Substitutions in a minibinder against Cj1449c

The target was the UPF0306 protein Cj1449c, modelled with this sequence: MDERILEFIKNEQLLSWAMIDEKGVYTASAFYAFDEKNLAFIIASHEDTKHIRLASENSSIALNIAKESKIAFLKGVQAKAEFKMASKEQMKIYFSKFPFAKFDKSAKIYALELFWLKFTNNALGLSKKLEFYKK

The binder was a helical miniprotein of 87 residues, which began as: GAEEDARLTERLARLILADVRARAEARGGGESTEEEAPRDLFLSARVVSRAYPEEFRHIGRRMNLDSPINVYIRFALAVERVAAAEQ

Modelled complex:
């Protein structure tokens, strides 16, 4: 993965993600850590939320990370991913970024393992888009 | 609106920070360990969330944070910013 994409992902904290609902899509937001080895966004949530139920029923999800720092300085990631339970190593990655989260015993850690990503960096006078596919 | 949400978030973050500091004072005022600090932050956030449950839920809805842990993370980050600004 291009280092510019990794730098953006590592410097941001909040994603919005979408999952299949009965006759459309449903969205939620979550703070994330990133697993560079497996190319996965690692999030926390609770089993009894609607977004976790929907993602458990259909693991095909999309996500977006957007940052606007100054006028016309927009950066963003769009990705397609598969929803999975986090591995023990992925849980460690999450708690390294958010150490206090381990004290919420009811929270569960999940992975959004990407297989496609598009990075956009709209600097003043320049527009760059980078695509990435995971095999 | 957005300005009101920011002021509410800051007020609650200051209450959380005050509770974190009260816990450190109760231990004799020494530095918190690397485990004590995140534990106290979580516990203090939980105390304030139980005292102001509708306000926590409001911020969660405004940010589309549909789980309690992500709302706690929001406020923990706000506490870090408030504490840093006082330094």
């Amino acid at each position: 993965m291009d280092e510019r994409i990794l730098e953006f992902i590592k410097n941001e904290q909040l994603l919005s993600w979408a999952m299949i609902d009965e006759k459309g899509v449903y969205t939620a937001s979550a703070f994330y850590a990133f697993d560079e080895k497996n190319l996965a966004f690692i999030i926390a949530s609770h089993e009894d939320t609607k977004h976790i139920r929907l993602a458990s029923e259909n693991s095909s999800i999309a996500l977006n990370i957007a940052k606007e720092s100054k006028i016309a300085f927009l950066k963003g990631v769009q990705a397609k991913a598969e929803f999975k339970m986090a591995s023990k190593e992925q849980m460690k990655i999450y708690f390294s970024k958010f150490p206090f989260a381990k004290f919420d015993k009811s929270a569960k850690i999940y992975a959004l393992e990407l297989f496609w990503l598009k990075f956009t960096n709209n600097a003043l006078g320049l527009s760059k888009k980078l695509e990435f596919y995971k095999k | 609106g957005a300005e009101e949400d920011a002021r509410l978030t800051e007020r609650l973050a200051r209450l959380i920070l005050a509770d974190v500091r009260a816990r450190a004072e109760a231990r004799g005022g020494g530095e918190s360990t690397e485990e004590e600090a995140p534990r106290d932050l979580f516990l203090s956030a939980r105390v304030v969330s139980r005292a102001y449950p509708e306000e926590f839920r409001h911020i969660g809805r405004r940010m589309n944070l549909d789980s309690p842990i992500n709302v706690y993370i929001r406020f923990a980050l706000a506490v870090e910013r408030v504490a840093a600004a006082e330094q």

The site on the target combined strand residues, including Y26 through F31, A44 and S45, with a helical patch bearing P99, F100 and F103 and loop residues such as H46, F98 and D104. In the starting design, binder helix 2 lay against the helical patch, the loop before helix 4 ran beside the strands, and helix 4 touched both regions. All structures and binding effects described here were predicted by computation, not measured in a laboratory.

Each variant was made from, and compared with, the best design up to that point, called the parent sequence. Substitutions always refer to the binder.

The first variant, F42Y+A45L in helix 2, was predicted to be helpful and became the parent sequence. Y42 touched target F100, F103 and D104, just as phenylalanine had. Alanine at position 45 had made no lasting contact, whereas the longer leucine reached target F100, which binder L41 now also touched. Better burial of that ring was a plausible explanation, although this variant could not divide the credit between its substitutions.

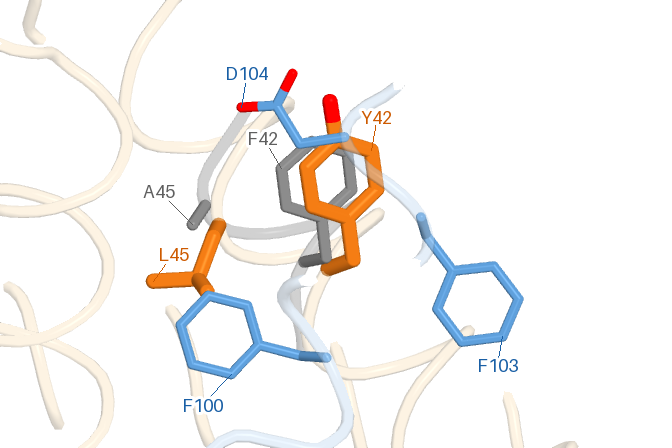
F42Y+A45L beside target F100, F103 and D104, with old side chains in gray, new ones in orange and target residues in blue. These views use one predicted model apiece and draw its polar contacts as dashes; a bond that most other predictions lack is treated as absent in the text.

L45A+I73P was predicted to be very harmful and was set aside. Returning to alanine removed the contact between position 45 and target F100. In helix 4, proline still touched target F31, F98 and F100 as isoleucine had, but binder Y42 lost target F100 and binder N70 lost target A30. Proline lacks the backbone NH that a helix uses for hydrogen bonding, so distortion may have added to the lost packing.

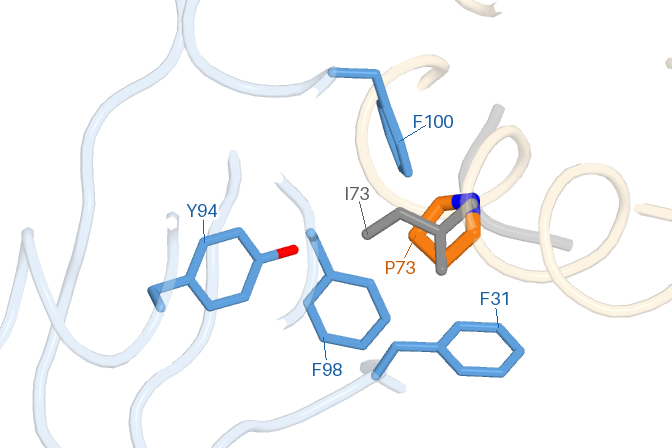
I73P among target F31, Y94, F98 and F100.

For Y42F+N70L, the predicted effect was very harmful, and the parent sequence stayed. Position 42 kept its partners. Near the start of helix 4, N70 had hydrogen bonded to the backbone of target F31 and A44; leucine preserved the packing against target A30 and F31 but could not form those bonds. The backbone hydrogen bond between binder N64 and target S29 also disappeared. These losses pointed toward position 70 without isolating it.

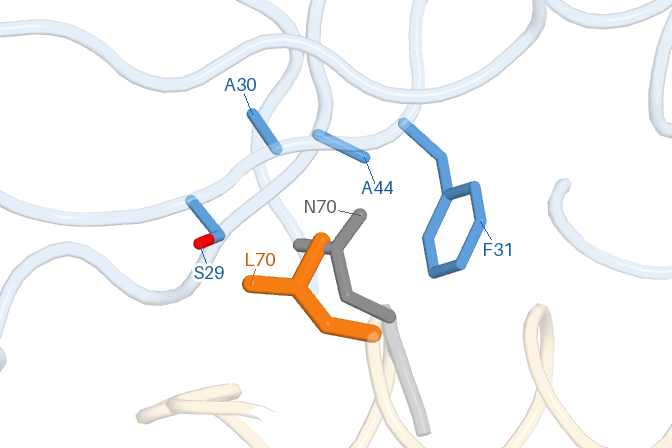
N70L with target S29, A30, F31 and A44.

L41F, in helix 2, was predicted to be harmless, but it offered no gain and was not carried forward. Both leucine and phenylalanine rested against target F100, and the larger side chain found no additional partner.

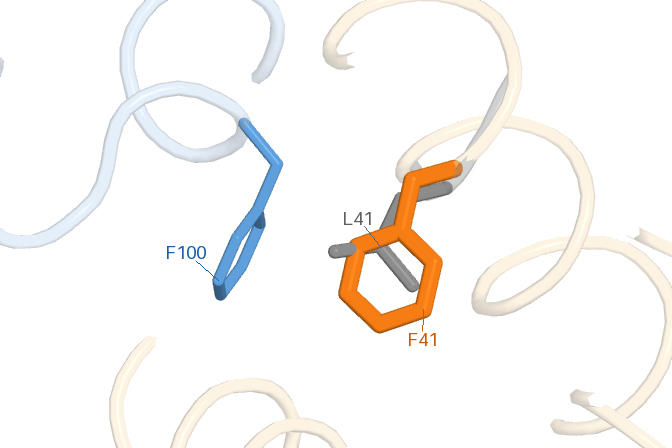
L41F next to target F100.

A76M, in helix 4, also came out as harmless in the prediction, and alanine was retained. Methionine kept the contact with target F100 and extended to F98, while binder I69 picked up target F100. Touching more of the target did not by itself improve the design.

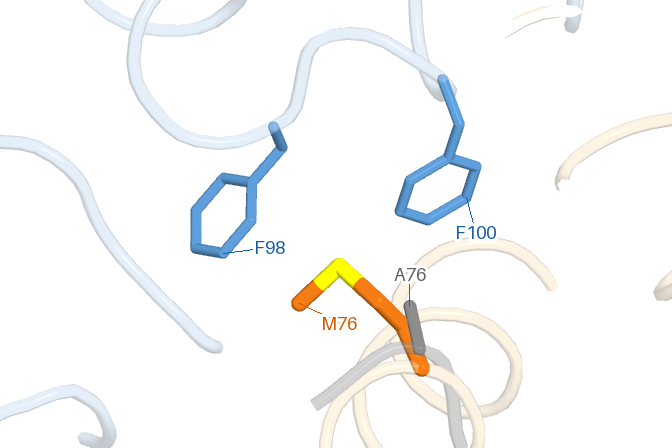
A76M near target F98 and F100.

N70I was predicted to be very harmful and was rejected. Isoleucine still touched target F31, but it lost target A30 and the hydrogen bonds to the backbone of F31 and A44. Binder N64 and L65 lost their contacts with target S29, as they had in the variant containing N70L. With position 70 now changed alone, the likely lesson was that the asparagine amide satisfied target backbone groups and helped position the adjoining loop, which a hydrocarbon side chain of similar size could not do.

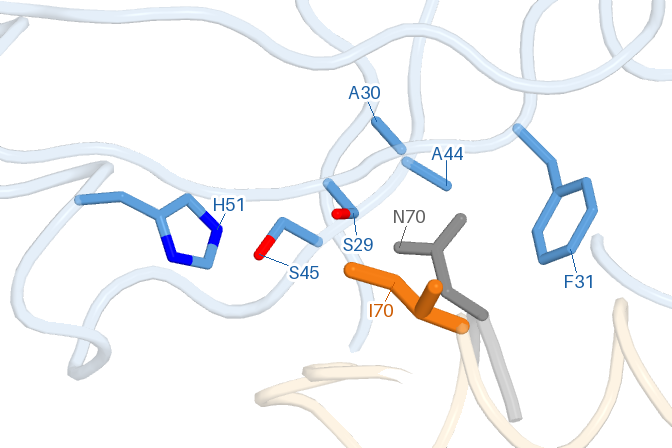
N70I surrounded by target S29, A30, F31, A44, S45 and H51.

The pair L41Y+I69P was predicted to be very harmful, so neither substitution was kept. Tyrosine maintained the contact of position 41 with target F100. In helix 4, I69 had nestled among target A44, H46, A101, D104 and A107, of which proline reached only H46 and A107. Binder P38 and Y72 also came away from target F100. A poorly filled pocket seemed the likelier cause, though a cost from the tyrosine could not be excluded.

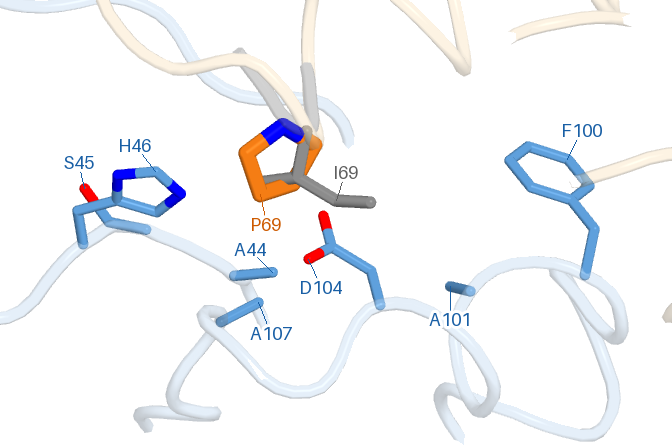
I69P with target A44, S45, H46, F100, A101, D104 and A107.

L45S was predicted to be harmful, and leucine stayed. The binder's new serine still touched target F100, but a small polar side chain offers an aromatic ring much less nonpolar surface. This supported the idea that leucine had contributed to the gain in the first variant.

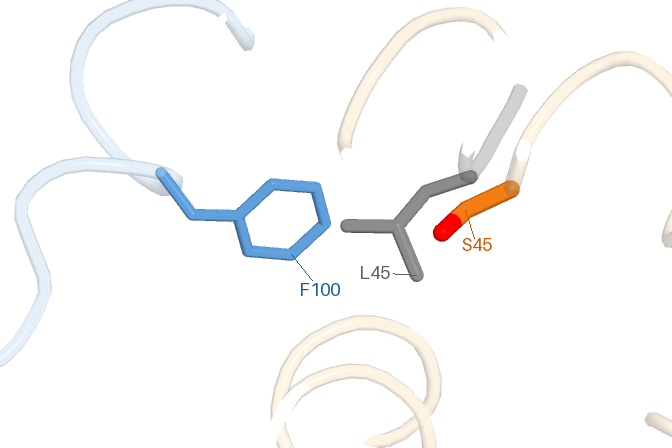
L45S facing target F100.

In the loop before helix 4, L65F was predicted to be harmless and left the parent sequence unchanged. Phenylalanine retained target S29 and F31 and added L14. Binder D66 gained a hydrogen bond to target H51, while binder N70 stopped packing against target F31, so gains and losses may have offset each other.

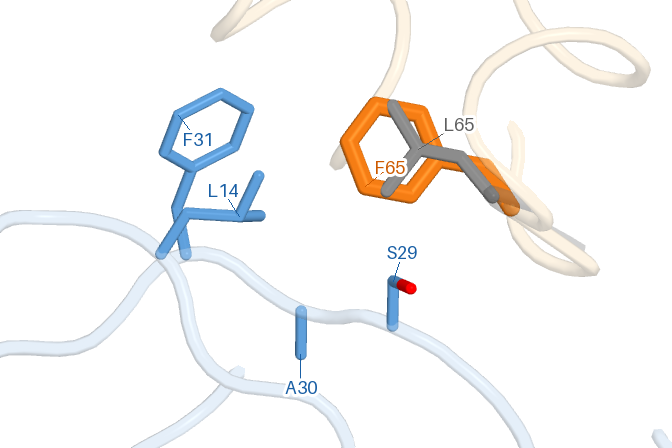
L65F alongside target L14, S29, A30 and F31.

Y42K was predicted to be harmful and was dropped. Lysine reached the same target residues as tyrosine, F100, F103 and D104, so the list of partners did not explain the result. A flexible, charged chain probably fitted the target's phenylalanines less well than a flat ring, and no salt bridge to D104 appeared in compensation.

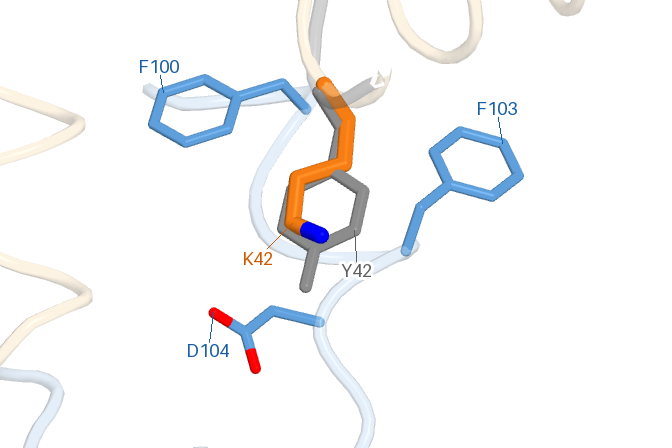
Y42K against target F100, F103 and D104.

At the same position, Y42N was likewise predicted to be harmful, leaving tyrosine in place. The shorter asparagine touched target F100 and F103 but not D104, which instead formed a salt bridge with binder R46. Together with the lysine variant, this suggested that a large aromatic side chain suited position 42.

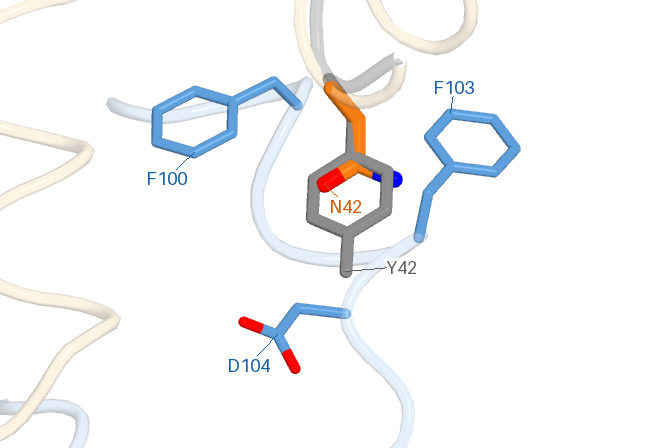
Y42N against target F100, F103 and D104.

P38V+R39Y, in helix 2, was predicted to be harmless, with no advantage that would carry it forward. Valine covered target P99, F100 and F103 as proline had, and tyrosine replaced arginine against F103. Elsewhere, binder N64 gained target A28 and binder I69 lost target D104. This end of the helix appeared to accept quite different side chains, at least in this combination.

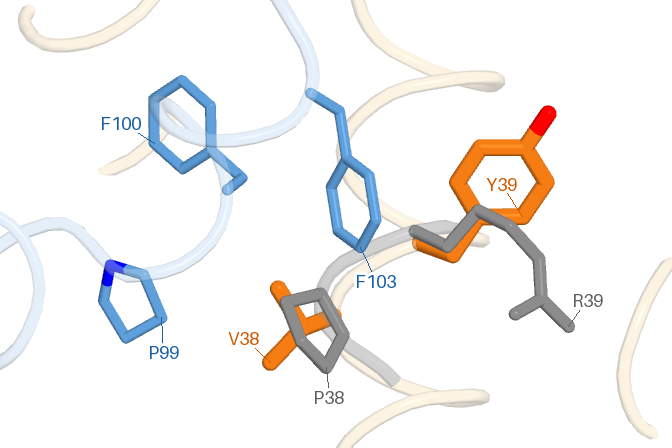
P38V+R39Y beside target P99, F100 and F103.

I73V was predicted to be helpful and entered the parent sequence. Valine, one carbon smaller than isoleucine, kept the contacts with target F31, F98 and F100. One helical turn away, binder I69 gained target S45 and F100, although binder P38 lost F100. The smaller side chain may have let helix 4 settle more comfortably against the aromatic cluster.

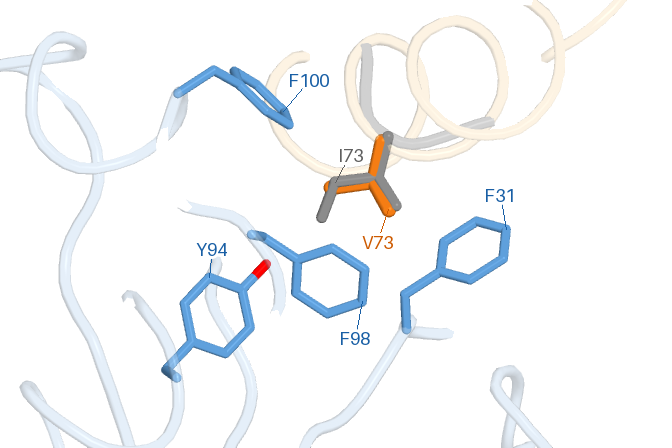
I73V among target F31, Y94, F98 and F100.

L41F, now made in the parent sequence containing V73, was predicted to be harmful and was not adopted. Position 41 touched target F100 before and after, but a salt bridge between binder E35 and target K102 was lost. The contacts at position 41 did not explain why a previously neutral substitution now carried a cost; its effect may have depended on how the rest of the binder was seated.

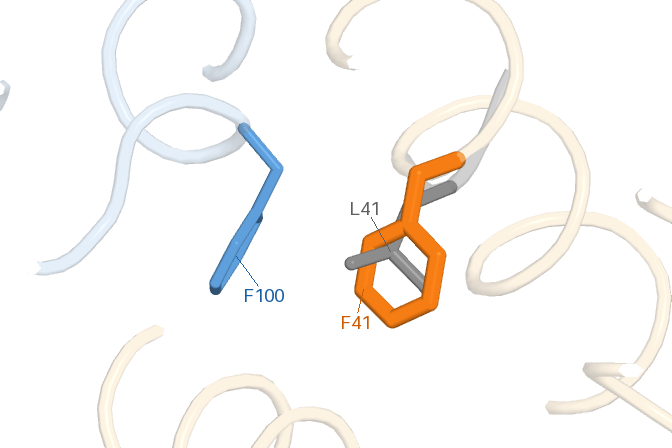
L41F next to target F100.

The prediction for I69H was harmful, so isoleucine remained. Histidine formed hydrogen bonds to target Y94 and D104, but it gave up the packing against target S45 and H46 and the backbone hydrogen bond to H46. Binder E35 also lost target F103. The new polar bonds apparently did not repay the loss of a well-fitted aliphatic side chain, perhaps because burying polar groups means stripping water from them.

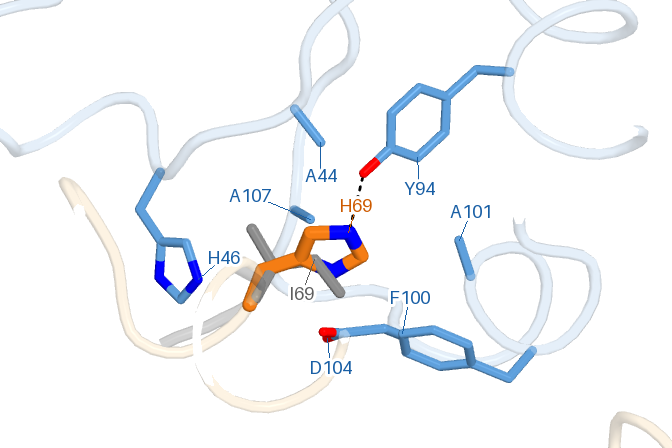
I69H with target A44, H46, Y94, F100, A101, D104 and A107.

D66K, in the loop before helix 4, was predicted to be helpful and was kept. In the parent sequence, aspartate had only grazed target Y26, T27, A28, T49 and H51, whereas lysine lay against Y26 and A28. Binder M63 gained a backbone hydrogen bond to target S29, and binder N64 gained a hydrogen bond to target T27. No salt bridge appeared, so the benefit plausibly came from lysine's long hydrocarbon stem and a closer fit of the loop along the strand.

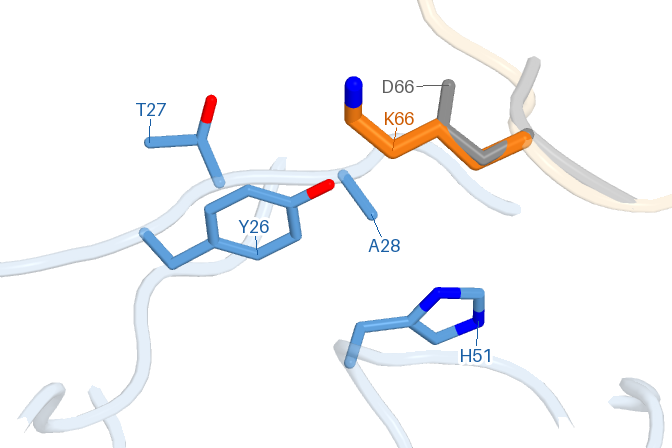
D66K near target Y26, T27, A28 and H51.

The best design overall carried F42Y+A45L+D66K+I73V. It was predicted to be far better than the start, with a confidently modelled interface, and its sequence was: GAEEDARLTERLARLILADVRARAEARGGGESTEEEAPRDLYLSLRVVSRAYPEEFRHIGRRMNLKSPINVYVRFALAVERVAAAEQ

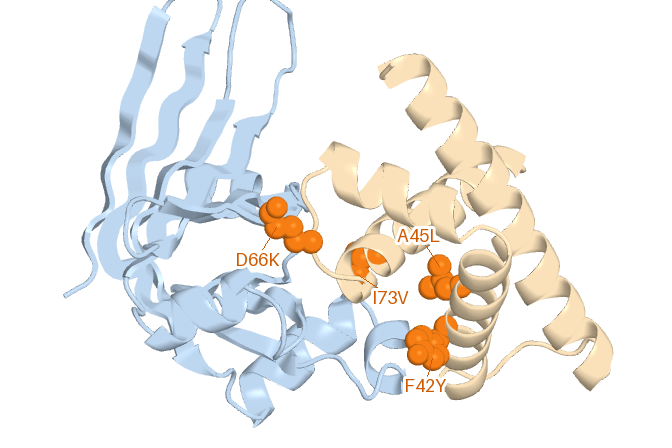
The whole final complex, with the target in pale blue, the binder in pale orange and the side chains of F42Y+A45L+D66K+I73V as orange spheres.

Taken together, the predictions favored a binder that covered the target's aromatic surface, F31, F98, F100 and F103, with suitably sized, largely nonpolar side chains. On the binder, that meant an aromatic residue at 42, leucine at 45 and a compact valine at 73, with isoleucine at 69 filling the neighboring pocket. Along the target's strands, they favored hydrogen bonds from binder N70 to the backbone of F31 and A44 and from binder M63 and N64 to S29, with lysine at binder position 66 resting on target Y26 and A28.

The predictions disfavored hydrophobic replacements for binder N70, lysine or asparagine at 42, serine at 45, histidine at 69 and, alongside V73, phenylalanine at 41. Prolines at 69 and 73 also looked worth avoiding, although each was tested only with a second substitution. Extra bulk at 65 or 76 reached more of the target but brought no predicted benefit.